Client: The target is a DUF493 domain-containing protein from Bacteroidota, possibly just one domain of it: MLSDEVKERLRQRLDQVHEWPSVYMFKFILEPDADRLEAVTALFPPEAERLRKYSTSGKYLSLTFTEVMMSAGDVVERYDRASAIPGLIVL

The starting binder is a nanobody: QVQLQESGGGLVQPGGSLRLSCAASGFTISNYWMNWVRQAPGEGREWVSSITGGEGNTYYADSVKGRFTIARDNVKNTLYLLMDSLKSDDTAVYYCARLRIQNSSHPREKNSWGQGTQVTVSS

Predicted structure:
Amino acid sequence: MLSDEVKERLRQRLDQVHEWPSVYMFKFILEPDADRLEAVTALFPPEAERLRKYSTSGKYLSLTFTEVMMSAGDVVERYDRASAIPGLIVL
Amino acid sequence: QVQLQESGGGLVQPGGSLRLSCAASGFTISNYWMNWVRQAPGEGREWVSSITGGEGNTYYADSVKGRFTIARDNVKNTLYLLMDSLKSDDTAVYYCARLRIQNSSHPREKNSWGQGTQVTVSS
Repeated sequence: MLSDEVKERLRQRLDQVHEWPSVYMFKFILEPDADRLEAVTALFPPEAERLRKYSTSGKYLSLTFTEVMMSAGDVVERYDRASAIPGLIVL
Repeated sequence: QVQLQESGGGLVQPGGSLRLSCAASGFTISNYWMNWVRQAPGEGREWVSSITGGEGNTYYADSVKGRFTIARDNVKNTLYLLMDSLKSDDTAVYYCARLRIQNSSHPREKNSWGQGTQVTVSS
């Protein structure tokens, strides 16, 4: 879980560089694991567009979820929930 | 140069239907995520529906699933929202929008909005 200080700093940075609403791309890197994949996918509604790419060796999986986000706060909340999933690299 | 113009709003009874249109100029709509966003009086903006560039995948907010259909006509460069089974909660100004893609390598792209069209659902 992200601290309140980290969340507020992230919210401020998102507001500085992004306009809302926007089409936002959430990107993750992970070693493939069925439970981890299910956990991260469950964070996103069915309306989020999904793209999955394996690394050349097959050792890593890149996931992109693309969704219309209405505010920086909504984005921060999504990253906070993702932070509870071990083994996720957030890009 | 980018312009979006909505039309087709109006007053309708509960259970009624409307078709909203959004004529686009200055860009090709099939290359972009195109969106409907609505705003009820005194409320924040609410995302309603999207159609993606390229393949044209469609997405809907839970509040409108099964009742609304987003579509585009690539020849006329026009976006549509077909609204059925309208309820009083659907009363809002409906905006057509080309929304900026975040984390894109195109940092100068900005949101483009139409002026909106009023939909009022009332008996």

How does it sit on the target?

Consultant: It has no reliably predicted position. All structures and binding outcomes here are computed rather than measured. Residues are numbered sequentially along each chain, not by an antibody scheme.

Client: True or false: N111V, in the binder's CDR3 loop, would boost affinity.

Consultant: False; predicted affinity goes down. Valine replaces a polar amide with a nonpolar branch, but neither design settles on the target, so contacts cannot explain the loss.

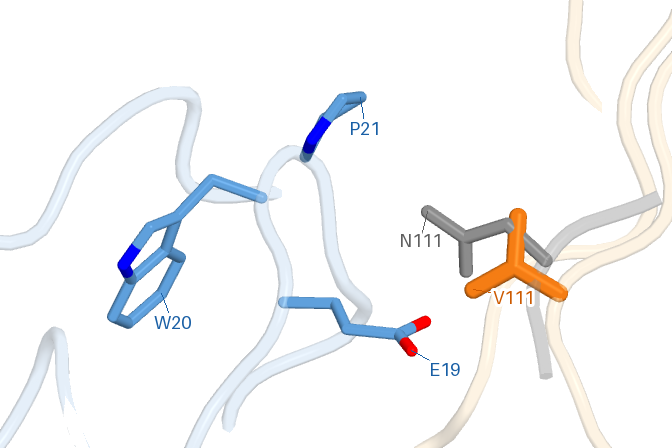
N111V near target E19, W20 and P21, with the old side chain gray, the new one orange and target residues blue. Throughout, dashed lines are the polar contacts of just the one model drawn; a bond that most other predictions lack is treated as absent in the text.

Client: After N103L/N111V, both in CDR3, does the starting design bind more or less avidly?

Consultant: Less avidly, the prediction suggests. Two added hydrophobic side chains still yield no dependable interface to interpret. The starting design stays.

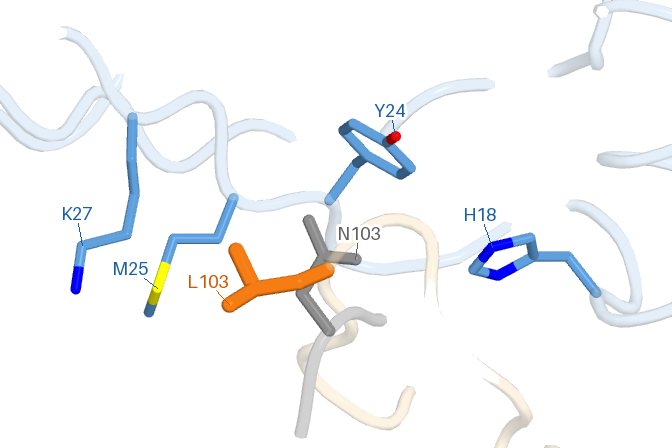
N103L with target H18, Y24, M25 and K27.

Client: What is the net effect of Q102I, also in CDR3?

Consultant: A large predicted gain, making this the best design so far. The previously unplaced binder now docks, with I102 against target H18, W20, S22 and Y24. Its backbone hydrogen-bonds to the backbone of target V23 and M25, as neighbouring strands do. Isoleucine is hydrophobic and favors extended strands, so it plausibly suits both the aromatic patch and the pairing.

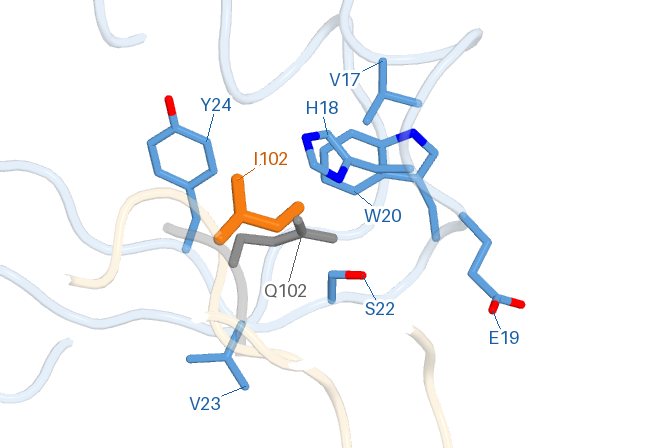
Q102I among target H18, W20, S22, V23 and Y24.

Client: With Q102I carried forward, would adding N35F/N103D make it bind less well?

Consultant: Yes, far less well in the prediction, and its placement becomes uncertain. Binder N35, in CDR1, only grazes target V68. Binder N103 rests on target Y24 and M25 and hydrogen-bonds to the backbone of M25 and L91. Aspartate lacks asparagine's side-chain hydrogen-bond donor, which may matter, though the bulky phenylalanine could also be responsible.

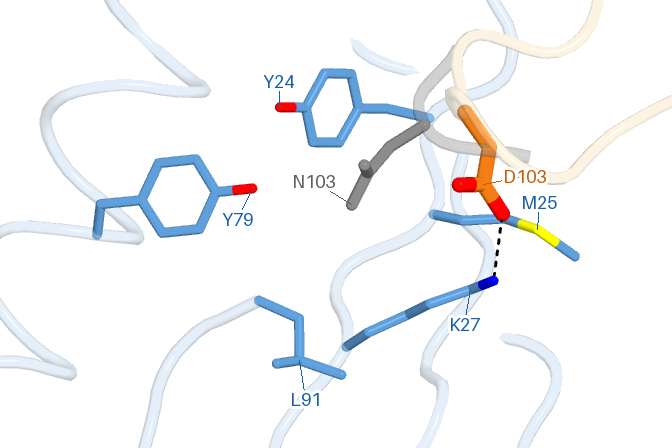
N103D with target Y24, M25, K27 and L91.

Client: True or false: R100D/I102K, in CDR3, would raise affinity.

Consultant: False; computed affinity falls steeply, and no clear binding mode remains. Both original residues pair with the target's backbone at V23. Lysine would bring charge into the aromatic patch, while aspartate reverses a charge and is a poor strand former. Either could undo the pairing.

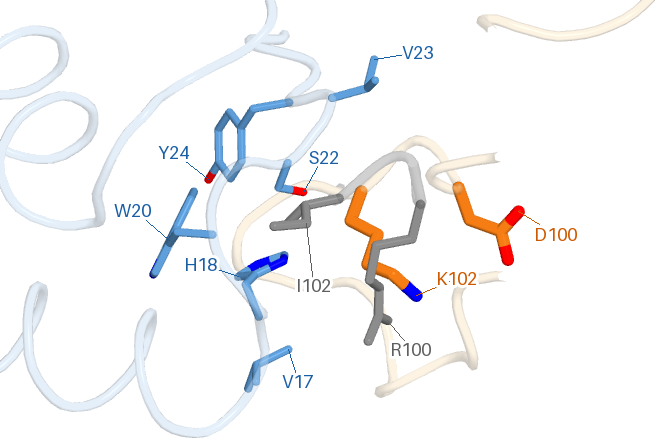
R100D/I102K beside target H18, W20, S22, V23 and Y24.

Client: After the CDR3 substitutions I102Q/S104P/S105L/H106G, is binding more or less avid?

Consultant: Much less avid, by prediction, with no settled placement. Beforehand, binder S104 brushes target M25 and K27, binder S105 brushes that same lysine, and binder H106 makes no lasting contact. Losing the well-packed I102 is the likeliest cause, although this trial does not isolate it.

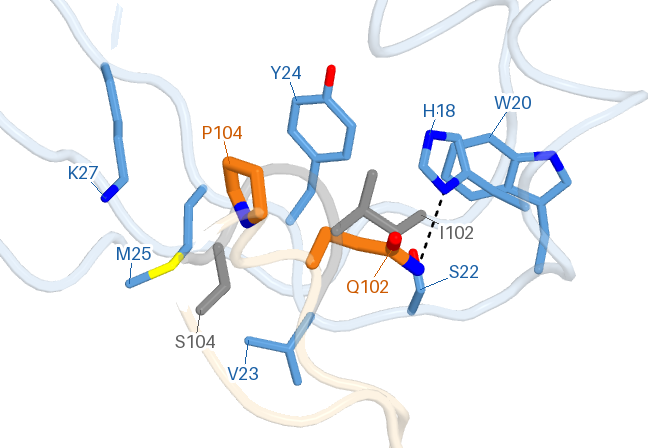
I102Q/S104P with target H18, W20, Y24, M25 and K27.

Client: What is the net effect of I101V alone on the best design so far?

Consultant: A net loss in predicted binding. Either CDR3 side chain lies against target V23 and M25, and binder N111 even gains a hydrogen bond to target E19. Valine is one carbon smaller, but the contacts offer no clear explanation.

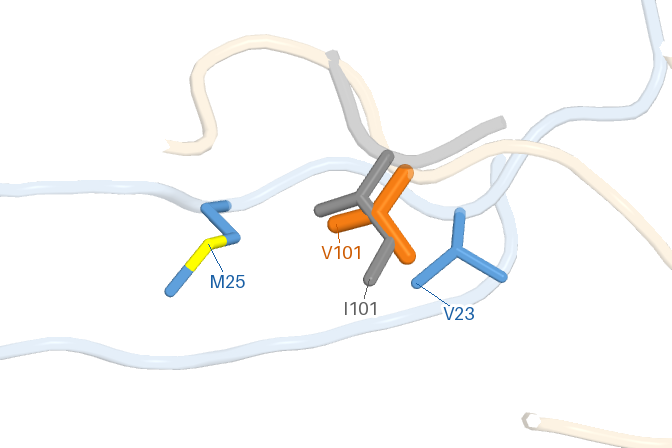
I101V against target V23 and M25.

Client: Would the S50W/L99S/I101Y/I102H variant bind less well?

Consultant: Yes, it is expected to bind far less well, and it cannot be placed reliably. Binder S50, in CDR2, skims target V68, while binder L99, I101 and I102 cover much of the target from P21 to M25. Replacing that aliphatic set with serine and rings probably spoils the fit, and tryptophan may crowd its neighbours.

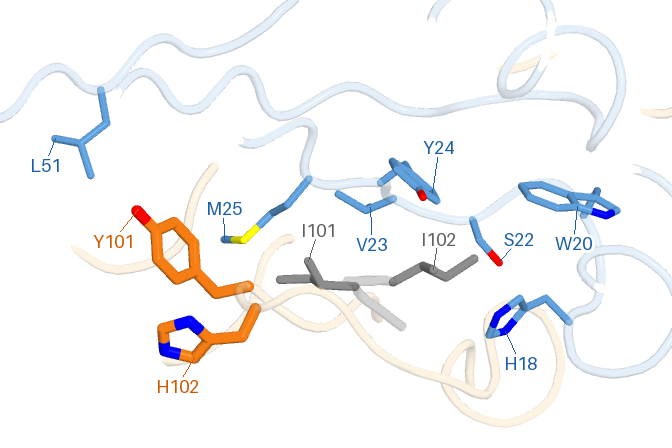
I101Y/I102H laid onto the earlier design's pose, near target H18, W20, V23, Y24 and M25.

Client: True or false: Y59D/L99V/R100E/S105D would strengthen binding.

Consultant: False; predicted affinity drops sharply, and the docking becomes unclear. Binder Y59, in CDR2, leans on target E47 and E49, which would probably repel aspartate. The other substitutions alter CDR3 where it meets target P21, S22, V23 and, faintly, K27, so the blame may be shared.

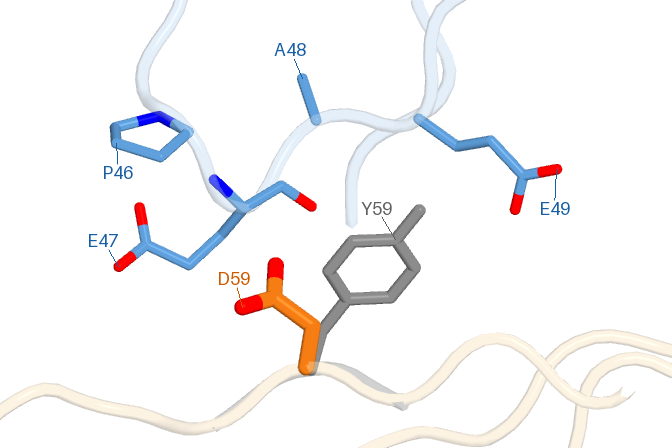
Y59D laid onto the earlier design's pose, beside target P46, E47, A48 and E49.

Client: After S50K/L99I, does the binder hold on more or less avidly?

Consultant: Far less avidly, as modelled, with no dependable pose. Lysine puts a long, charged chain where serine just reaches the nonpolar target V68. Isoleucine branches closer to the backbone than leucine and may fit target P21 and S22 poorly. The two effects cannot be separated.

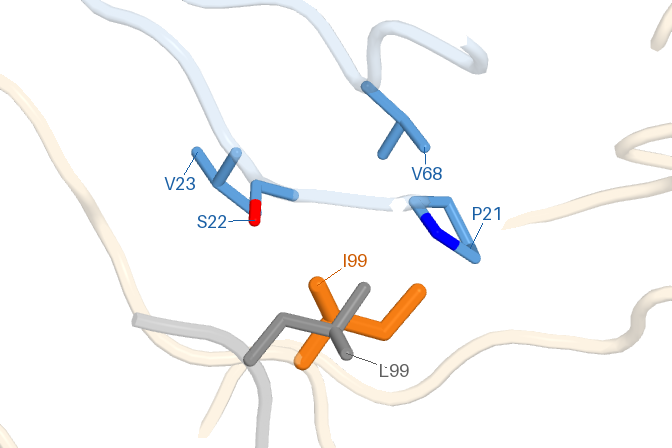
L99I with target P21, S22, V23 and V68.

Client: What is the net effect of G53P/S105P?

Consultant: A net gain in predicted binding, so both join Q102I in the best design so far. Binder position 53, in CDR2, has no lasting target contact before or after. Position 105 goes from grazing target K27 to grazing M25 too. Proline may help by restricting loop motion, since such light contacts explain little.

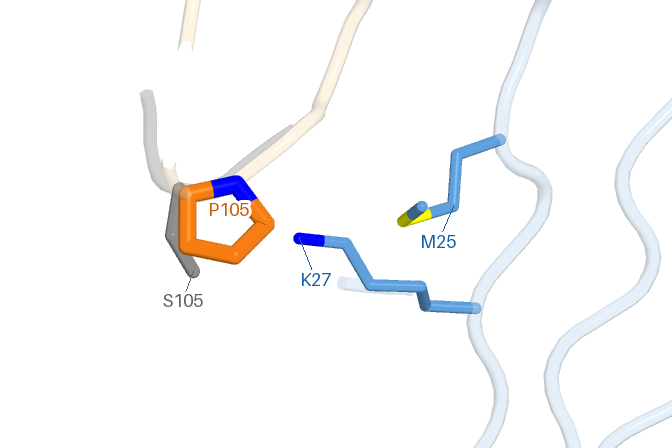
S105P near target M25 and K27.

Client: Would N31D/E55N/I101V/R108G bind less well than that design?

Consultant: No, it is predicted to bind better, and all four carry forward. Binder positions 31, in CDR1, and 108, in CDR3, still lack steady target contact. In CDR2, N55 now brushes target E49. Binder V101 keeps the packing on target V23 and M25, while binder N103 loses its packing on that methionine. Since I101V alone is unfavorable in the earlier design, its companions probably supply the gain, perhaps by removing a negative charge near target E49.

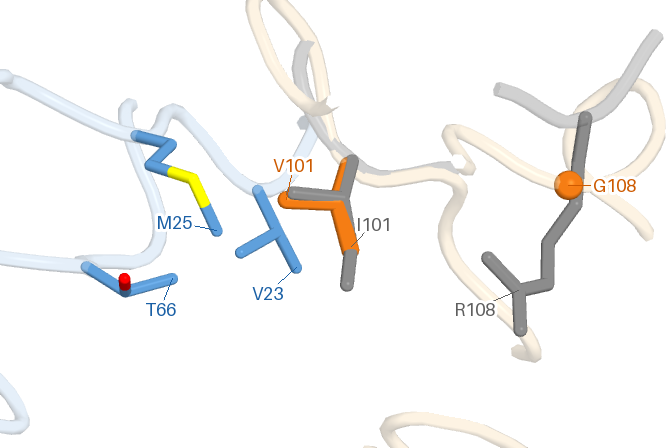
I101V/R108G with target V23, M25 and T66.

Client: True or false: adding N35S/N55Y/R100T/I102V would boost affinity.

Consultant: False; modelled affinity goes far down. The backbone pairing survives, but binder V102 no longer reaches target W20, T100 lacks arginine's hydrogen bond to target H18, and Y55 loses the light touch on target E49. Binder L99 also leaves target P21 and S22. Position 35 still grazes target V68, and new packing there by binder W33 apparently cannot compensate.

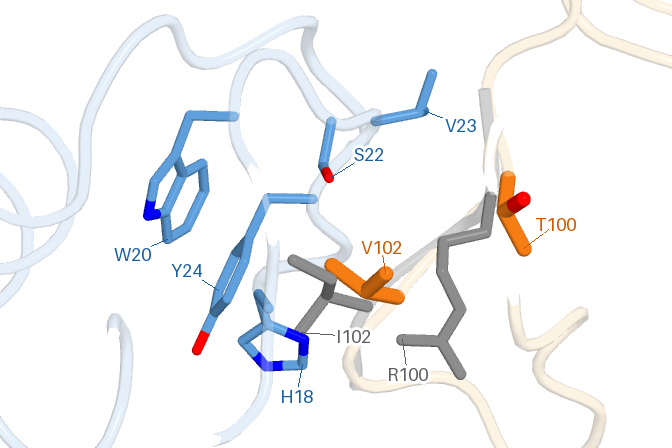
R100T/I102V among target H18, W20, S22, V23 and Y24.

Client: After N55Y/Y59W/L99F/I102V, is binding more or less avid?

Consultant: Far less avid, the prediction says. Again binder V102 misses target W20, and Y55 has no steady contact. Binder W59 lies on target E47, A48 and E67 but gives up tyrosine's hydrogen bond to E49, while binder F99 loses target V68. Contacts shift elsewhere too, suggesting that larger rings rearrange the interface without improving it.

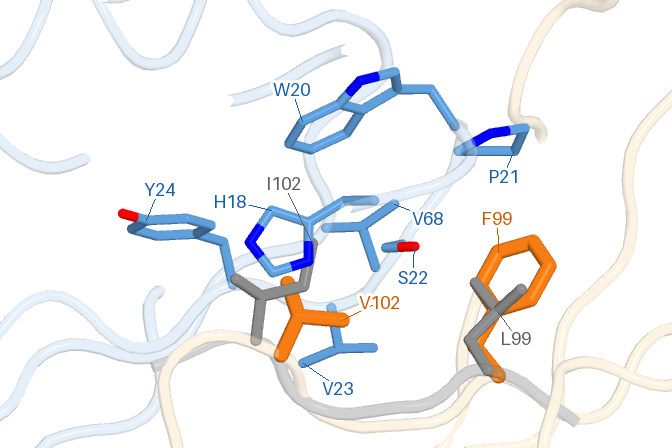
L99F/I102V with target W20, P21, S22, Y24 and V68.

Client: What is the net effect of I102Q by itself on the best design so far?

Consultant: A large loss in computed binding. Glutamine keeps the backbone pairing and adds hydrogen bonds to target H18, S22 and the E19 backbone, yet loses contact with W20. Hydrogen bonds from binder N103 to target L91 and binder N111 to target S22 also disappear. This single substitution suggests that hydrophobic fit matters more here than extra polar bonds, which must compete with water.

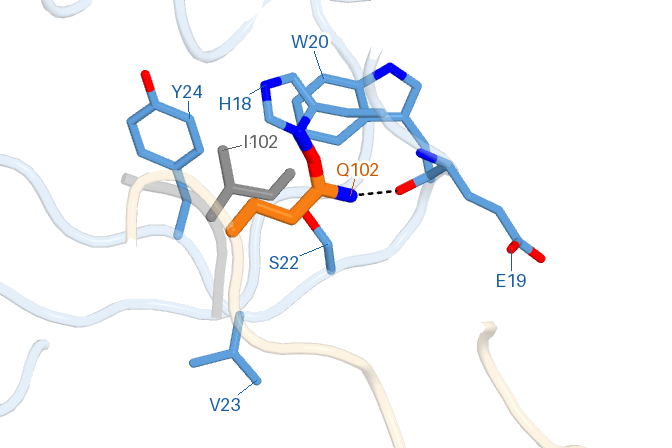
I102Q among target H18, E19, W20, S22 and Y24.

Client: Would the R100Y/I102F variant bind less well?

Consultant: Yes, far less well, as predicted, with no trustworthy placement. It replaces both the arginine bonded to target H18 and the isoleucine against target W20 and Y24. Phenylalanine is hydrophobic too, so shape may count as well, though the tyrosine could contribute.

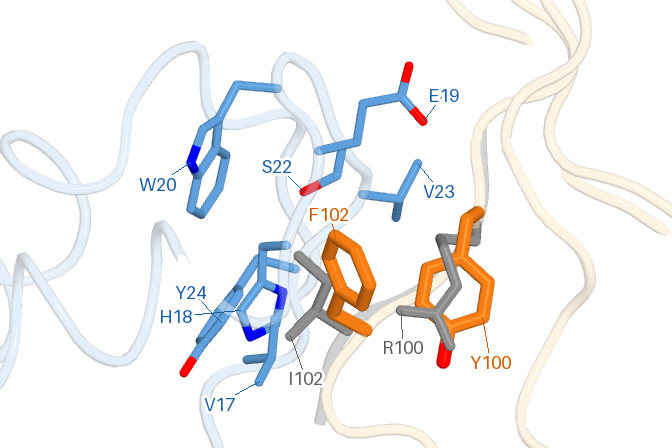
R100Y/I102F near target H18, W20, S22 and Y24.

Client: True or false: R100S/N111D would improve affinity.

Consultant: False; expected affinity falls a long way. Binder S100 keeps its backbone bond to target V23 but lacks the bond to H18. Binder N111 hydrogen-bonds to target S22 and the P21 backbone, whereas aspartate merely skims S22. Binder L99 loses that serine too. These losses seem to outweigh new packing on target M25 and M70.

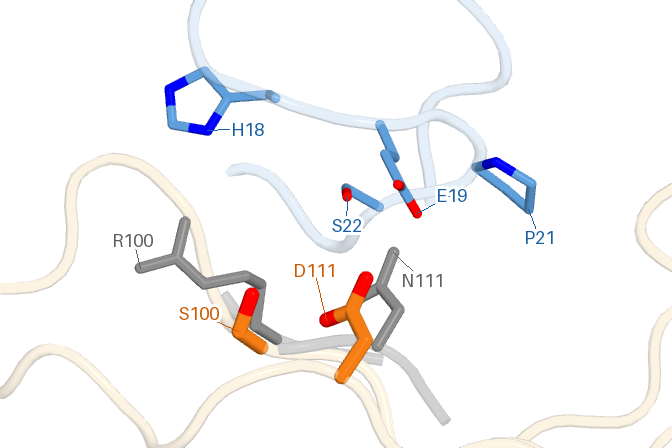
R100S/N111D with target H18, E19, P21 and S22.

Client: After N57R/R100Y, does the binder bind more or less avidly?

Consultant: Less avidly, by prediction. In CDR2, binder position 57 trades a hydrogen bond and packing with target E49 for a salt bridge to it. Binder Y100 keeps the hydrogen bonds to target H18 and V23. The contacts do not clearly account for the decline.

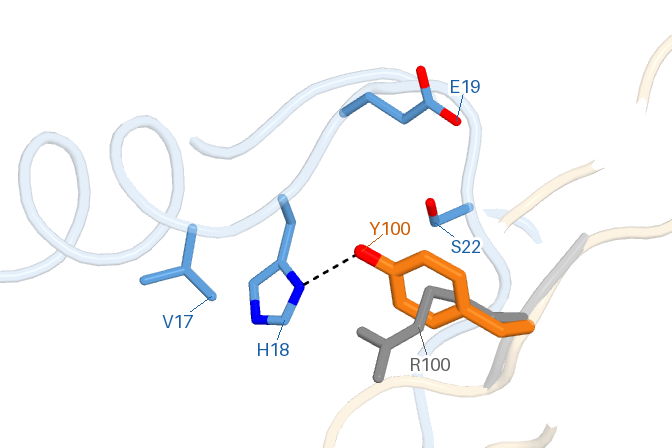
R100Y beside target V17, H18, E19 and S22.

Client: Which design is best overall?

Consultant: The one carrying N31D/G53P/E55N/I101V/Q102I/S105P/R108G, which has a confidently modelled interface and is predicted to bind far better than the start: QVQLQESGGGLVQPGGSLRLSCAASGFTISDYWMNWVRQAPGEGREWVSSITPGNGNTYYADSVKGRFTIARDNVKNTLYLLMDSLKSDDTAVYYCARLRVINSPHPGEKNSWGQGTQVTVSS

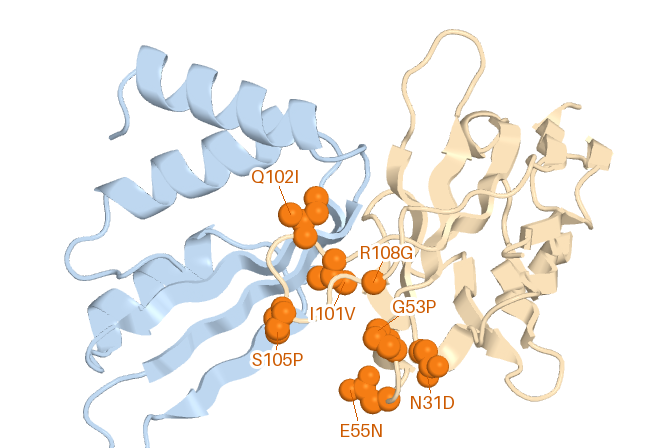
The whole final complex, with the target pale blue, the binder pale orange and side chains that differ from the start as orange spheres.

Client: What does this target want from a binder?

Consultant: The predictions favor a CDR3 whose backbone pairs with the target strand at V23 and M25, anchored by isoleucine at binder position 102 against target H18, W20, S22 and Y24. That isoleucine has the clearest support; the other preferences rest mostly on contacts and grouped substitutions.

Around it, they favor aliphatic side chains at binder positions 99 and 101, and hydrogen bonding from binder R100 to target H18, binder N103 to the target backbone at M25 and L91, and binder N111 to target P21 and S22. Binder W33, W47, N57 and Y59 cover the area around target E47, E49 and V68, while binder K65 forms a salt bridge with target E47. Prolines at binder positions 53 and 105 are favored as a pair.

The predictions argue against polar, smaller or aromatic replacements at binder position 102, large side chains at 50, and acidic ones at 59, 100, 103 or 111. Above all, they favor keeping both the strand pairing and the hydrophobic contact with target W20.